The starting design was an 81-residue helical minibinder against an IS200/IS605 family transposase, possibly a single domain of that protein. All structures and binding effects described here were evaluated in silico, and none was measured.

Target sequence: MLLKERTKIYDFNFHLVWVTKYRKNIFINKRLSNSMIEILKNIADGNGVTIQHIEVMPDHVHMMISFPPDMTPSSVVKSFKGTSARMWFKKYPETKSQLWGGHLWSPSYFMSTLGNVSKEIVTEYIENQVTKYNGGRPRH

Starting binder sequence: SEEAALIINLFVLAAQAFEFLKEGPEAVSPEDVKELLKEIEEHEEKAKKAGFKNPEFYRMAEYLKEKIKTLLEEAKEEEAQ

Predicted structure:
């Protein structure tokens, strides 16, 4: 009884924020931002994460989410960022030329409860995504 | 809410700041670093004008400004060589 209601009685939601690589304006219109929203919603459904609120701005994603206690923040974010980048480039391969090093997302993310500013900076180790390529900003 | 937007946008600026700090002064453009510093300063001023009362917010903004100012100085030195 208690177990099958556990995921529905989570009382706290996290603000999750991450940015595009170098804050490039990728989601520059409703079609593109809605496409990323759909991708992220599908990932959430596949992983048992509840999205209470989602915004995709030109250079960042903000979500309010909740997830079961057997999931860690880092694994949740890794799922969203890794899968969304793969699905995005599959659908919009032309955006790769806008992104130095082929990375859609910056490695950092911020997750916090409402009203708190906390420094939860996790550098994602995503070998599958171009970890051996130098993703640094061009000098010029 | 308006307060949540202030926090979210600080996180956006922080993510870019940490990206620049990770790359280091040899790999970043002084002009891009200067622009980020301006954005952080303007965002902090916006929060002050709104009367936002969150000590952690201002502590993070000050930390970011301090680190980005140092990075800007170092990036200018690298470019001058």
């Amino acid at each position: 009884m208690l177990l099958k209601e556990r995921t529905k009685i989570y009382d706290f939601n996290f603000h999750l924020v991450w940015v595009t690589k170098y804050r490039k304006n990728i989601f520059i219109n409703k079609r593109l931002s809605n496409s990323m929203i759909e991708i992220l919603k599908n990932i959430a459904d596949g992983n048992g994460v509840t999205i209470q609120h989602i915004e995709v701005m030109p250079d960042h994603v903000h979500m309010m989410i909740s997830f079961p206690p057997d999931m860690t923040p880092s694994s949740v974010v890794k799922s969203f960022k890794g899968t969304s980048a793969r699905m995005w480039f599959k659908k919009y391969p032309e955006t790769k030329s806008q992104l130095w090093g082929g990375h859609l997302w910056s490695p950092s993310y911020f997750m916090s409860t409402l009203g708190n500013v906390s420094k939860e900076i996790v550098t994602e180790y995503i070998e599958n995504q171009v970890t051996k390529y130098n993703g640094g900003r061009p000098r010029h | 809410s308006e307060e949540a937007a202030l926090i979210i946008n600080l996180f956006v600026l922080a993510a870019q700041a940490f990206e620049f700090l990770k790359e280091g002064p040899e790999a970043v453009s002084p002009e891009d670093v200067k622009e980020l510093l301006k954005e952080i300063e303007e965002h902090e001023e916006k929060a002050k004008k709104a009367g936002f009362k969150n000590p952690e917010f201002y502590r993070m903004a000050e930390y970011l400004k301090e680190k980005i100012k140092t990075l800007l100085e170092e990036a200018k030195e690298e470019e001058a060589q």

The binder's first helix made most of the interface. Its Ile8, Phe11, Val12 and Ala15 covered a strand surface formed by target Val17, Val19, His60, His62 and Phe110. Binder Gln16, Glu19, Phe20 and Glu23 met the target's Lys21–Tyr22–Arg23 loop. From the second helix, binder Glu39 formed a salt bridge with target Arg23, and from the third, Phe57 and Met60 rested against target Val117. Below, residues belong to the binder unless marked as the target's.

## Trial 1

Glu23→Asp, Ala27→Val and Glu78→Tyr together gave a predicted gain and became the working design. The binder repositioned, and the shorter Asp23 kept the hydrogen bond to target Tyr22 while giving up the packing against it. Val27, in a loop, newly reached target Gly136 and Arg137, and position 78 stayed off the interface. The added nonpolar contact may have helped, though it was not tested alone.

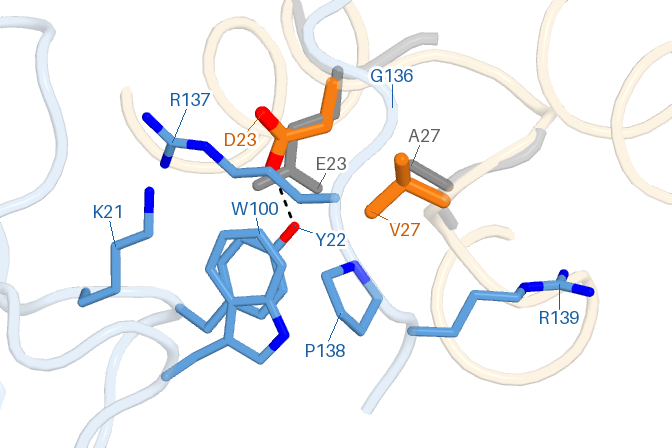
Glu23→Asp and Ala27→Val near target Tyr22, Gly136 and Arg137, with old side chains gray, new ones orange and target residues blue. Here and below, any dashes link polar atoms that lie close in one sampled model; the text counts only contacts that most of the models share.

## Trial 2

With Ile8→Ser and Val12→Ser, computed binding fell sharply, and the pair was dropped. Ile8 had lain against target Val17 and His62, and Val12 against target Val19, Arg23 and His60. The variant could not be placed reliably, probably because small, polar serines cover this partly hydrophobic surface poorly.

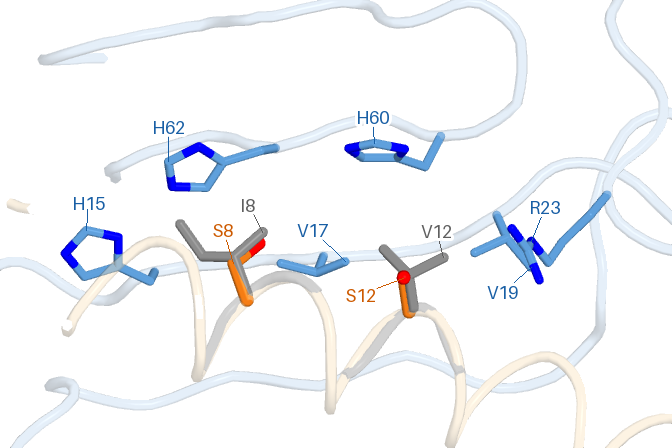
Ile8→Ser and Val12→Ser beside target Val17, Val19, His60 and His62.

## Trial 3

A variant carrying Phe11→Trp, Pro25→Lys, Ser29→Thr and Glu56→Asp outperformed the working design in silico and replaced it. Trp11 kept the phenylalanine's contacts with target Val17, Phe110 and Ser112 and extended to target His15 and Val117. Lys25 stayed clear of the target, while Thr29 and Asp56 only grazed it. The broader indole ring is the likeliest contributor among these substitutions.

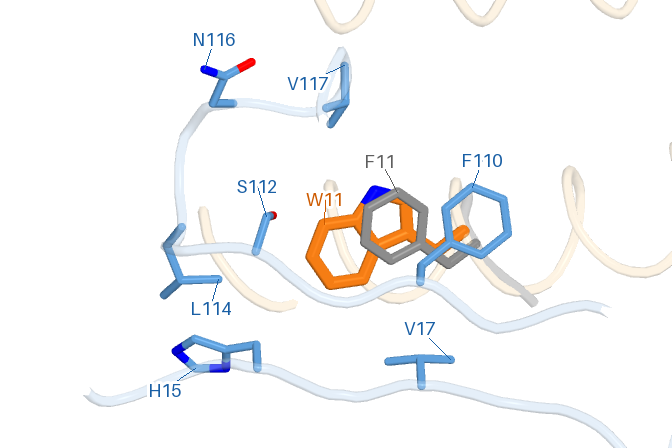
Phe11→Trp among target His15, Val17, Phe110, Ser112 and Val117.

## Trial 4

Asp23→Phe with Glu26→Val produced a large predicted loss and was not kept. Phe23 lay against target Tyr22 and Trp100 but could not supply the aspartate's hydrogen bond to that tyrosine. Val26 lost a faint contact with target Arg137. The binder also moved, and Glu19 lost a hydrogen bond to target Ser106. The aromatic packing apparently did not make up for these polar contacts.

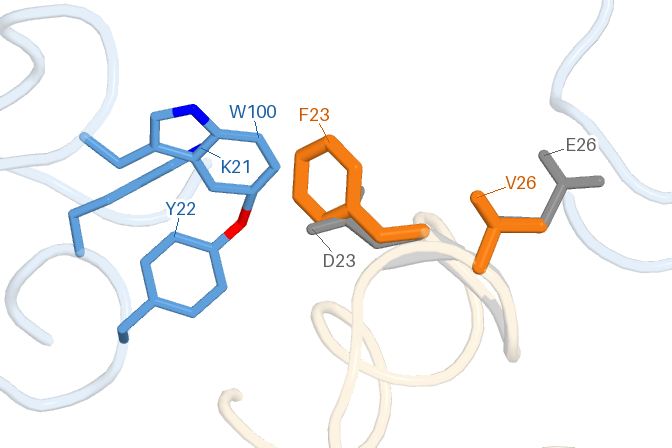
Asp23→Phe and Glu26→Val, shown with target Lys21, Tyr22 and Trp100.

## Trial 5

Ala15→Leu, Asp23→Glu, Val28→Gly and Asn54→Gln came out behind in the prediction, leaving the working design unchanged. Where Ala15 had met only target Val19, leucine spread across target Val17 to Val19 and Ser108 to Phe110. Glu23 added a salt bridge to target Lys21, Gln54 hydrogen-bonded to the backbone of target Gly115, and position 28 remained out of contact. As the binder resettled, Phe18 and Tyr63 reached target Ile126, while Trp11 left target Val117. These mostly richer contacts do not explain the loss.

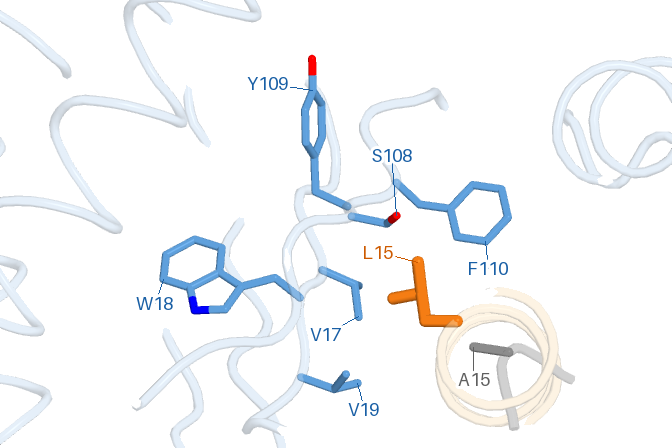
Ala15→Leu beside target Val17, Trp18, Val19 and Ser108 to Phe110.

## Trial 6

Ala15→Leu, this time paired with Met60→Asn, came out ahead in the prediction and was carried forward. Leu15 again filled the space between target Val17 to Val19 and Ser108 to Phe110. Asn60 traded the methionine's packing against target Val117 for glancing contacts along the same stretch. The binder adjusted its seat, again bringing Phe18 and Tyr63 onto target Ile126. Leucine seems to suit this hydrophobic site, which suggests that its companions caused the loss in trial 5, although Asn60 may have contributed here.

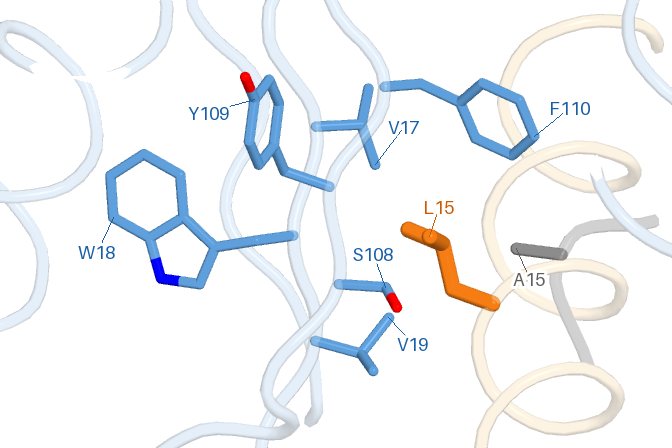
Ala15→Leu with target Val17, Val19, Tyr109 and Phe110 around it.

## Trial 7

Gln16→Glu and Glu39→Tyr underperformed badly in silico and were discarded. Gln16 had hydrogen-bonded to target Arg23 and the backbone of target Tyr22, while Glu39 had paired with the same arginine. No dependable binding mode emerged. Glutamate lacks glutamine's hydrogen-bond donor and tyrosine lacks a negative charge, so either could have disrupted this network.

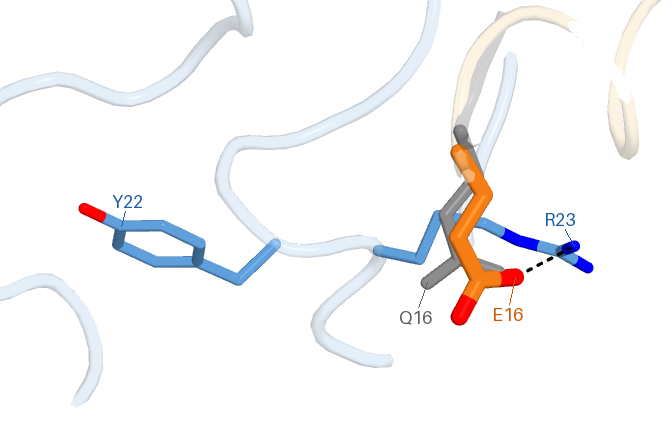
Gln16→Glu next to target Tyr22 and Arg23.

## Trial 8

Computed binding went up with Phe18→Lys and Lys22→Glu, and this variant became the working design. Phe18 had rested on target Tyr125 and Ile126. Lys18 hydrogen-bonded to the backbone of both while lying against target Ser108 and Ile126, plausibly because lysine combines a nonpolar stem with a donor tip. Position 22 exchanged packing against target Tyr133 for a light touch on target Gln129. In the altered pose, Ile7 gained target Ser118, and Trp11 left target Val117 and gained target Glu120 and Tyr125.

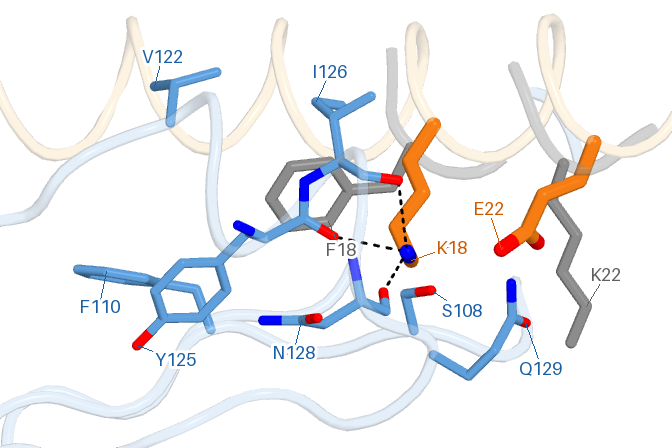
Phe18→Lys and Lys22→Glu near target Ser108, Tyr125, Ile126 and Gln129.

## Trial 9

Leu13→Phe plus Glu39→His led to a predicted loss, so neither was retained. Position 13 only brushed target Arg23 with either side chain, but His39 gave up the salt bridge to it. Although Val27 reached target Tyr22, Gln16 lost its bond to that residue's backbone, and Tyr63 came away from target Val122 and Ile126. Removing the acidic partner of the arginine is the more likely cause.

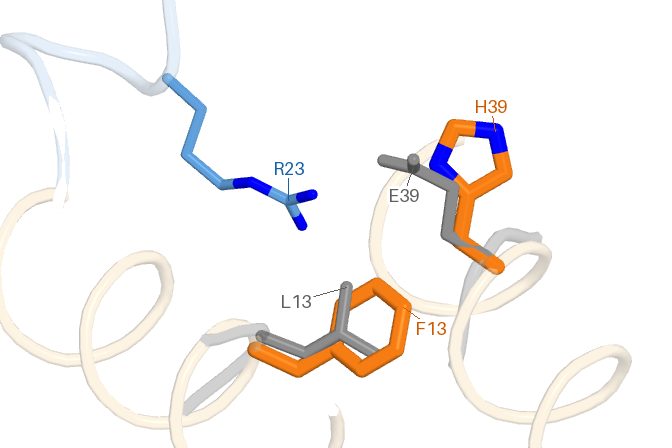
Leu13→Phe and Glu39→His, shown with target Arg23.

## Trial 10

The combination of Trp11→Gln, Ala14→Gly, Asp32→Glu and Asn60→Leu underperformed in silico and was set aside. Trp11 had spanned target Phe110, Glu120 to Val122 and Tyr125, whereas glutamine reached only the phenylalanine. Gly14 lost the alanine's contact with target Val122. Leu60 still touched that valine but could not reproduce the asparagine's hydrogen bonds to the backbone of target Glu120 and Val122. Position 32 stayed away from the target. The cost was probably shared between thinner packing and missing hydrogen bonds.

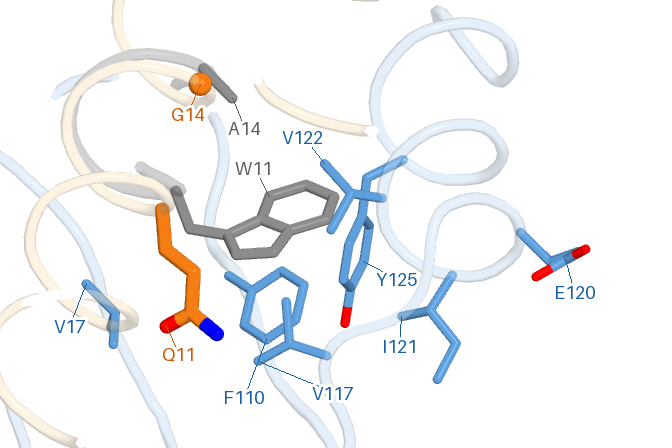
Trp11→Gln and Ala14→Gly near target Phe110, Ile121, Val122 and Tyr125.

## Trial 11

Lys18→Phe, Glu19→Pro and Arg59→Val sent computed binding steeply down, and the working design stood. Phe18 lacked the lysine's hydrogen bonds to the target backbone. Pro19 still touched target Tyr22 but lost the bond to its backbone and the salt bridge to target Lys21. Val59 lost a marginal contact with target Ile121. Proline may also have distorted the first helix, as the binder moved and Ile7, Ile8 and Trp11 each shed contacts.

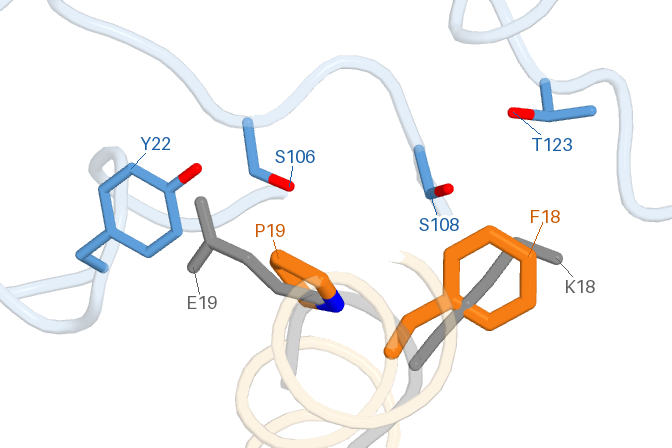
Lys18→Phe and Glu19→Pro with target Tyr22, Ser106 and Ser108.

## Trial 12

Glu19→Lys together with Glu39→Tyr finished far behind in the prediction and was rejected. The glutamates had formed salt bridges with target Lys21 and Arg23, respectively, and without them the binder found no well-defined position. Lys19 would presumably be repelled by this basic loop. Glu39→Tyr also appeared in trial 7, however, and could account for much of both losses.

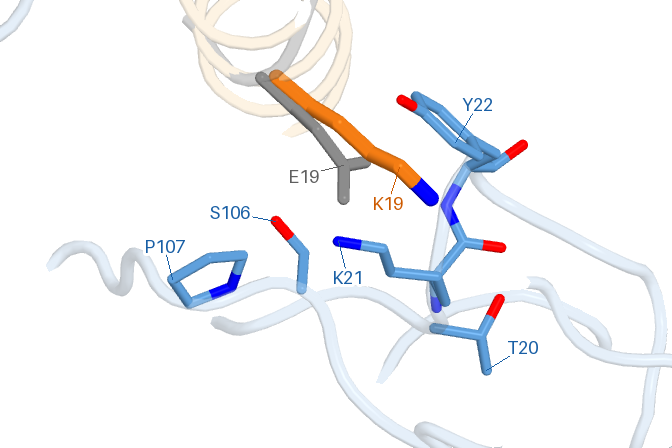
Glu19→Lys beside target Lys21, Tyr22 and Ser106.

## Trial 13

For Val12→Met, Tyr63→Ala and Leu64→Ile, the predicted loss was large, and none was adopted. Met12 kept the valine's partners, target Val19, Arg23 and His60. Ala63 surrendered the tyrosine's packing against target Val122, Thr123 and Ile126 and its hydrogen bond to target Glu127. Ile64 no longer reached target Val122, and the binder settled differently. The third helix's lost hold on this target helix seems the best explanation.

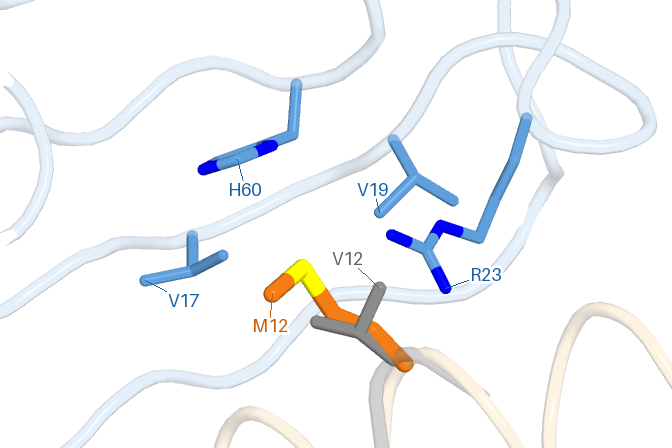
Val12→Met among target Val17, Val19, Arg23 and His60.

## Trial 14

Phe20→Lys and Asn54→Arg heavily underperformed the working design in silico and were not carried forward. Phe20 had lain against target Tyr22, and Asn54, in a loop, had hydrogen-bonded to the backbone of target Ser118. The variant's placement was too uncertain to assign contacts. Replacing an aromatic ring with a positive charge near the basic loop may have hurt, as may the bulk of arginine at position 54.

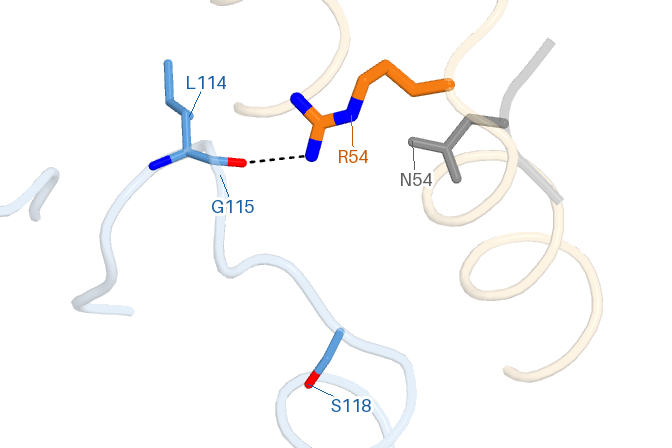
Asn54→Arg near target Leu114, Gly115 and Ser118.

## Trial 15

Computed binding dropped a long way with Ile8→Val, Gln16→Arg, Lys18→Ile and Arg59→Gly, so the set was abandoned. The smaller Val8 kept target His62 but lost target His15 and Val17. Arg16 gained a salt bridge to target Asp59, but lost the glutamine's hydrogen bonds and put a like charge beside target Arg23. Ile18 touched target Tyr125, Ile126 and Gln129 without bonding to the backbone, and Gly59 made no lasting contact. The binder changed position, and the new salt bridge evidently could not offset the combined losses.

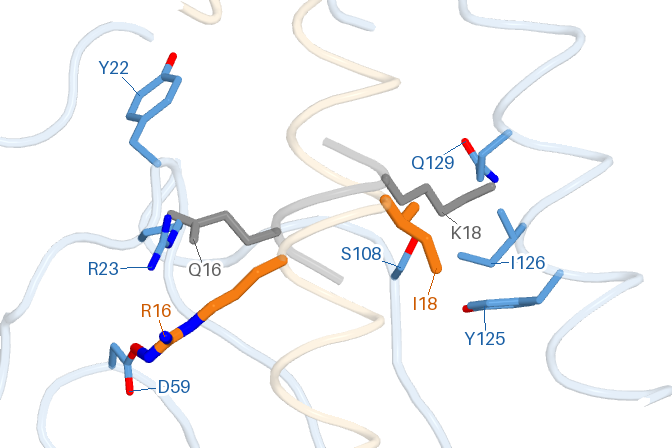
Gln16→Arg and Lys18→Ile with target Arg23, Asp59, Tyr125 and Ile126.

## Trial 16

Ile8→Val, Leu15→Phe and Leu64→Ser came out far behind in the prediction and were left out. The original side chains had covered the target's strand surface and, at position 64, target Val122. No trustworthy complex was obtained. Phenylalanine may have overfilled the site that accepted leucine, while valine and serine would each cover less hydrophobic surface.

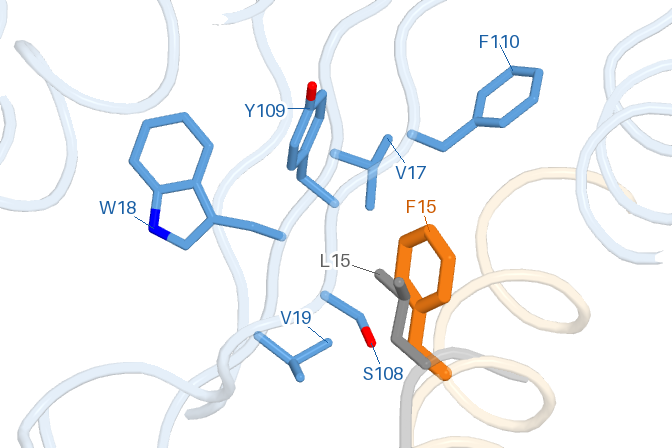
Leu15→Phe beside target Val17 to Val19 and Ser108 to Phe110.

## Trial 17

Leu13→Ile and Asp23→Tyr gave a predicted loss, and the working design was kept. Position 13 remained at the fringe of target Arg23. Tyr23 lay against target Tyr22 and hydrogen-bonded to target Lys21, but lost the aspartate's bond to the target tyrosine. Val12 also lost target Val19, and Glu19 its packing against target Lys21 and Ser106. As in trial 4, an aromatic ring here may have unsettled neighboring contacts.

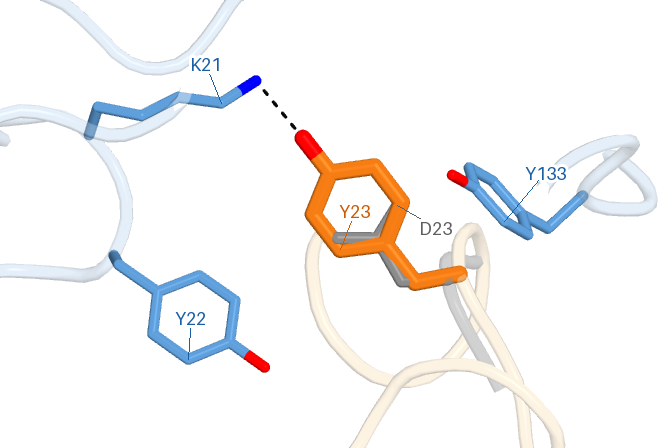
Asp23→Tyr near target Lys21, Tyr22 and Tyr133.

## The final design

The best design overall came from trial 8. It far outperformed the start in silico, with a confidently predicted interface. It carried Phe11→Trp, Ala15→Leu, Phe18→Lys, Lys22→Glu, Glu23→Asp, Pro25→Lys, Ala27→Val, Ser29→Thr, Glu56→Asp, Met60→Asn and Glu78→Tyr.

Final binder sequence: SEEAALIINLWVLALQAKEFLEDGKEVVTPEDVKELLKEIEEHEEKAKKAGFKNPDFYRNAEYLKEKIKTLLEEAKEYEAQ

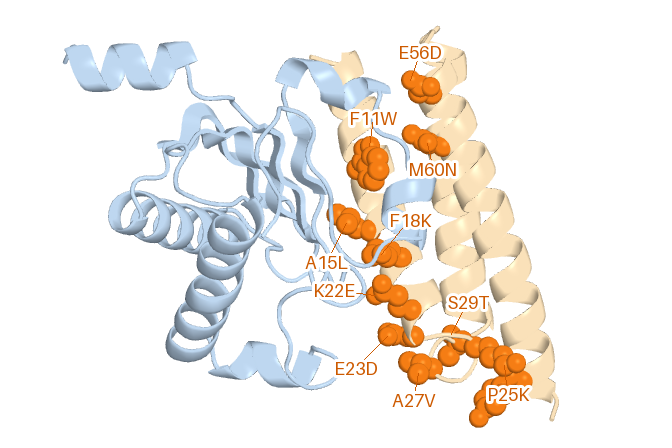
The final complex, with the target pale blue, the binder pale orange and side chains that differ from the start as orange spheres.

## What the predictions favor

Substitutions were always tested in groups, so these preferences are inferences. Over the target's strands, the predictions favored a hydrophobic face of Ile8, Val12 and Leu15, with the broad ring of Trp11 linking target Phe110 to target Val122 and Tyr125.

At the target's Lys21–Tyr22–Arg23 loop, they favored acidic Glu19 and Glu39, hydrogen bonds from Gln16 and Asp23, and an aromatic Phe20. Along target Glu120 to Glu127, they favored side chains able to bond to the backbone, Lys18 and Asn60, supported by packing from Tyr63 and Leu64.

The changes to avoid, on these predictions, are small or polar replacements at positions 8, 11, 12, 63 and 64, aromatic rings at 15 and 23, proline within the first helix, and lost acids or added positive charges facing the target's basic loop.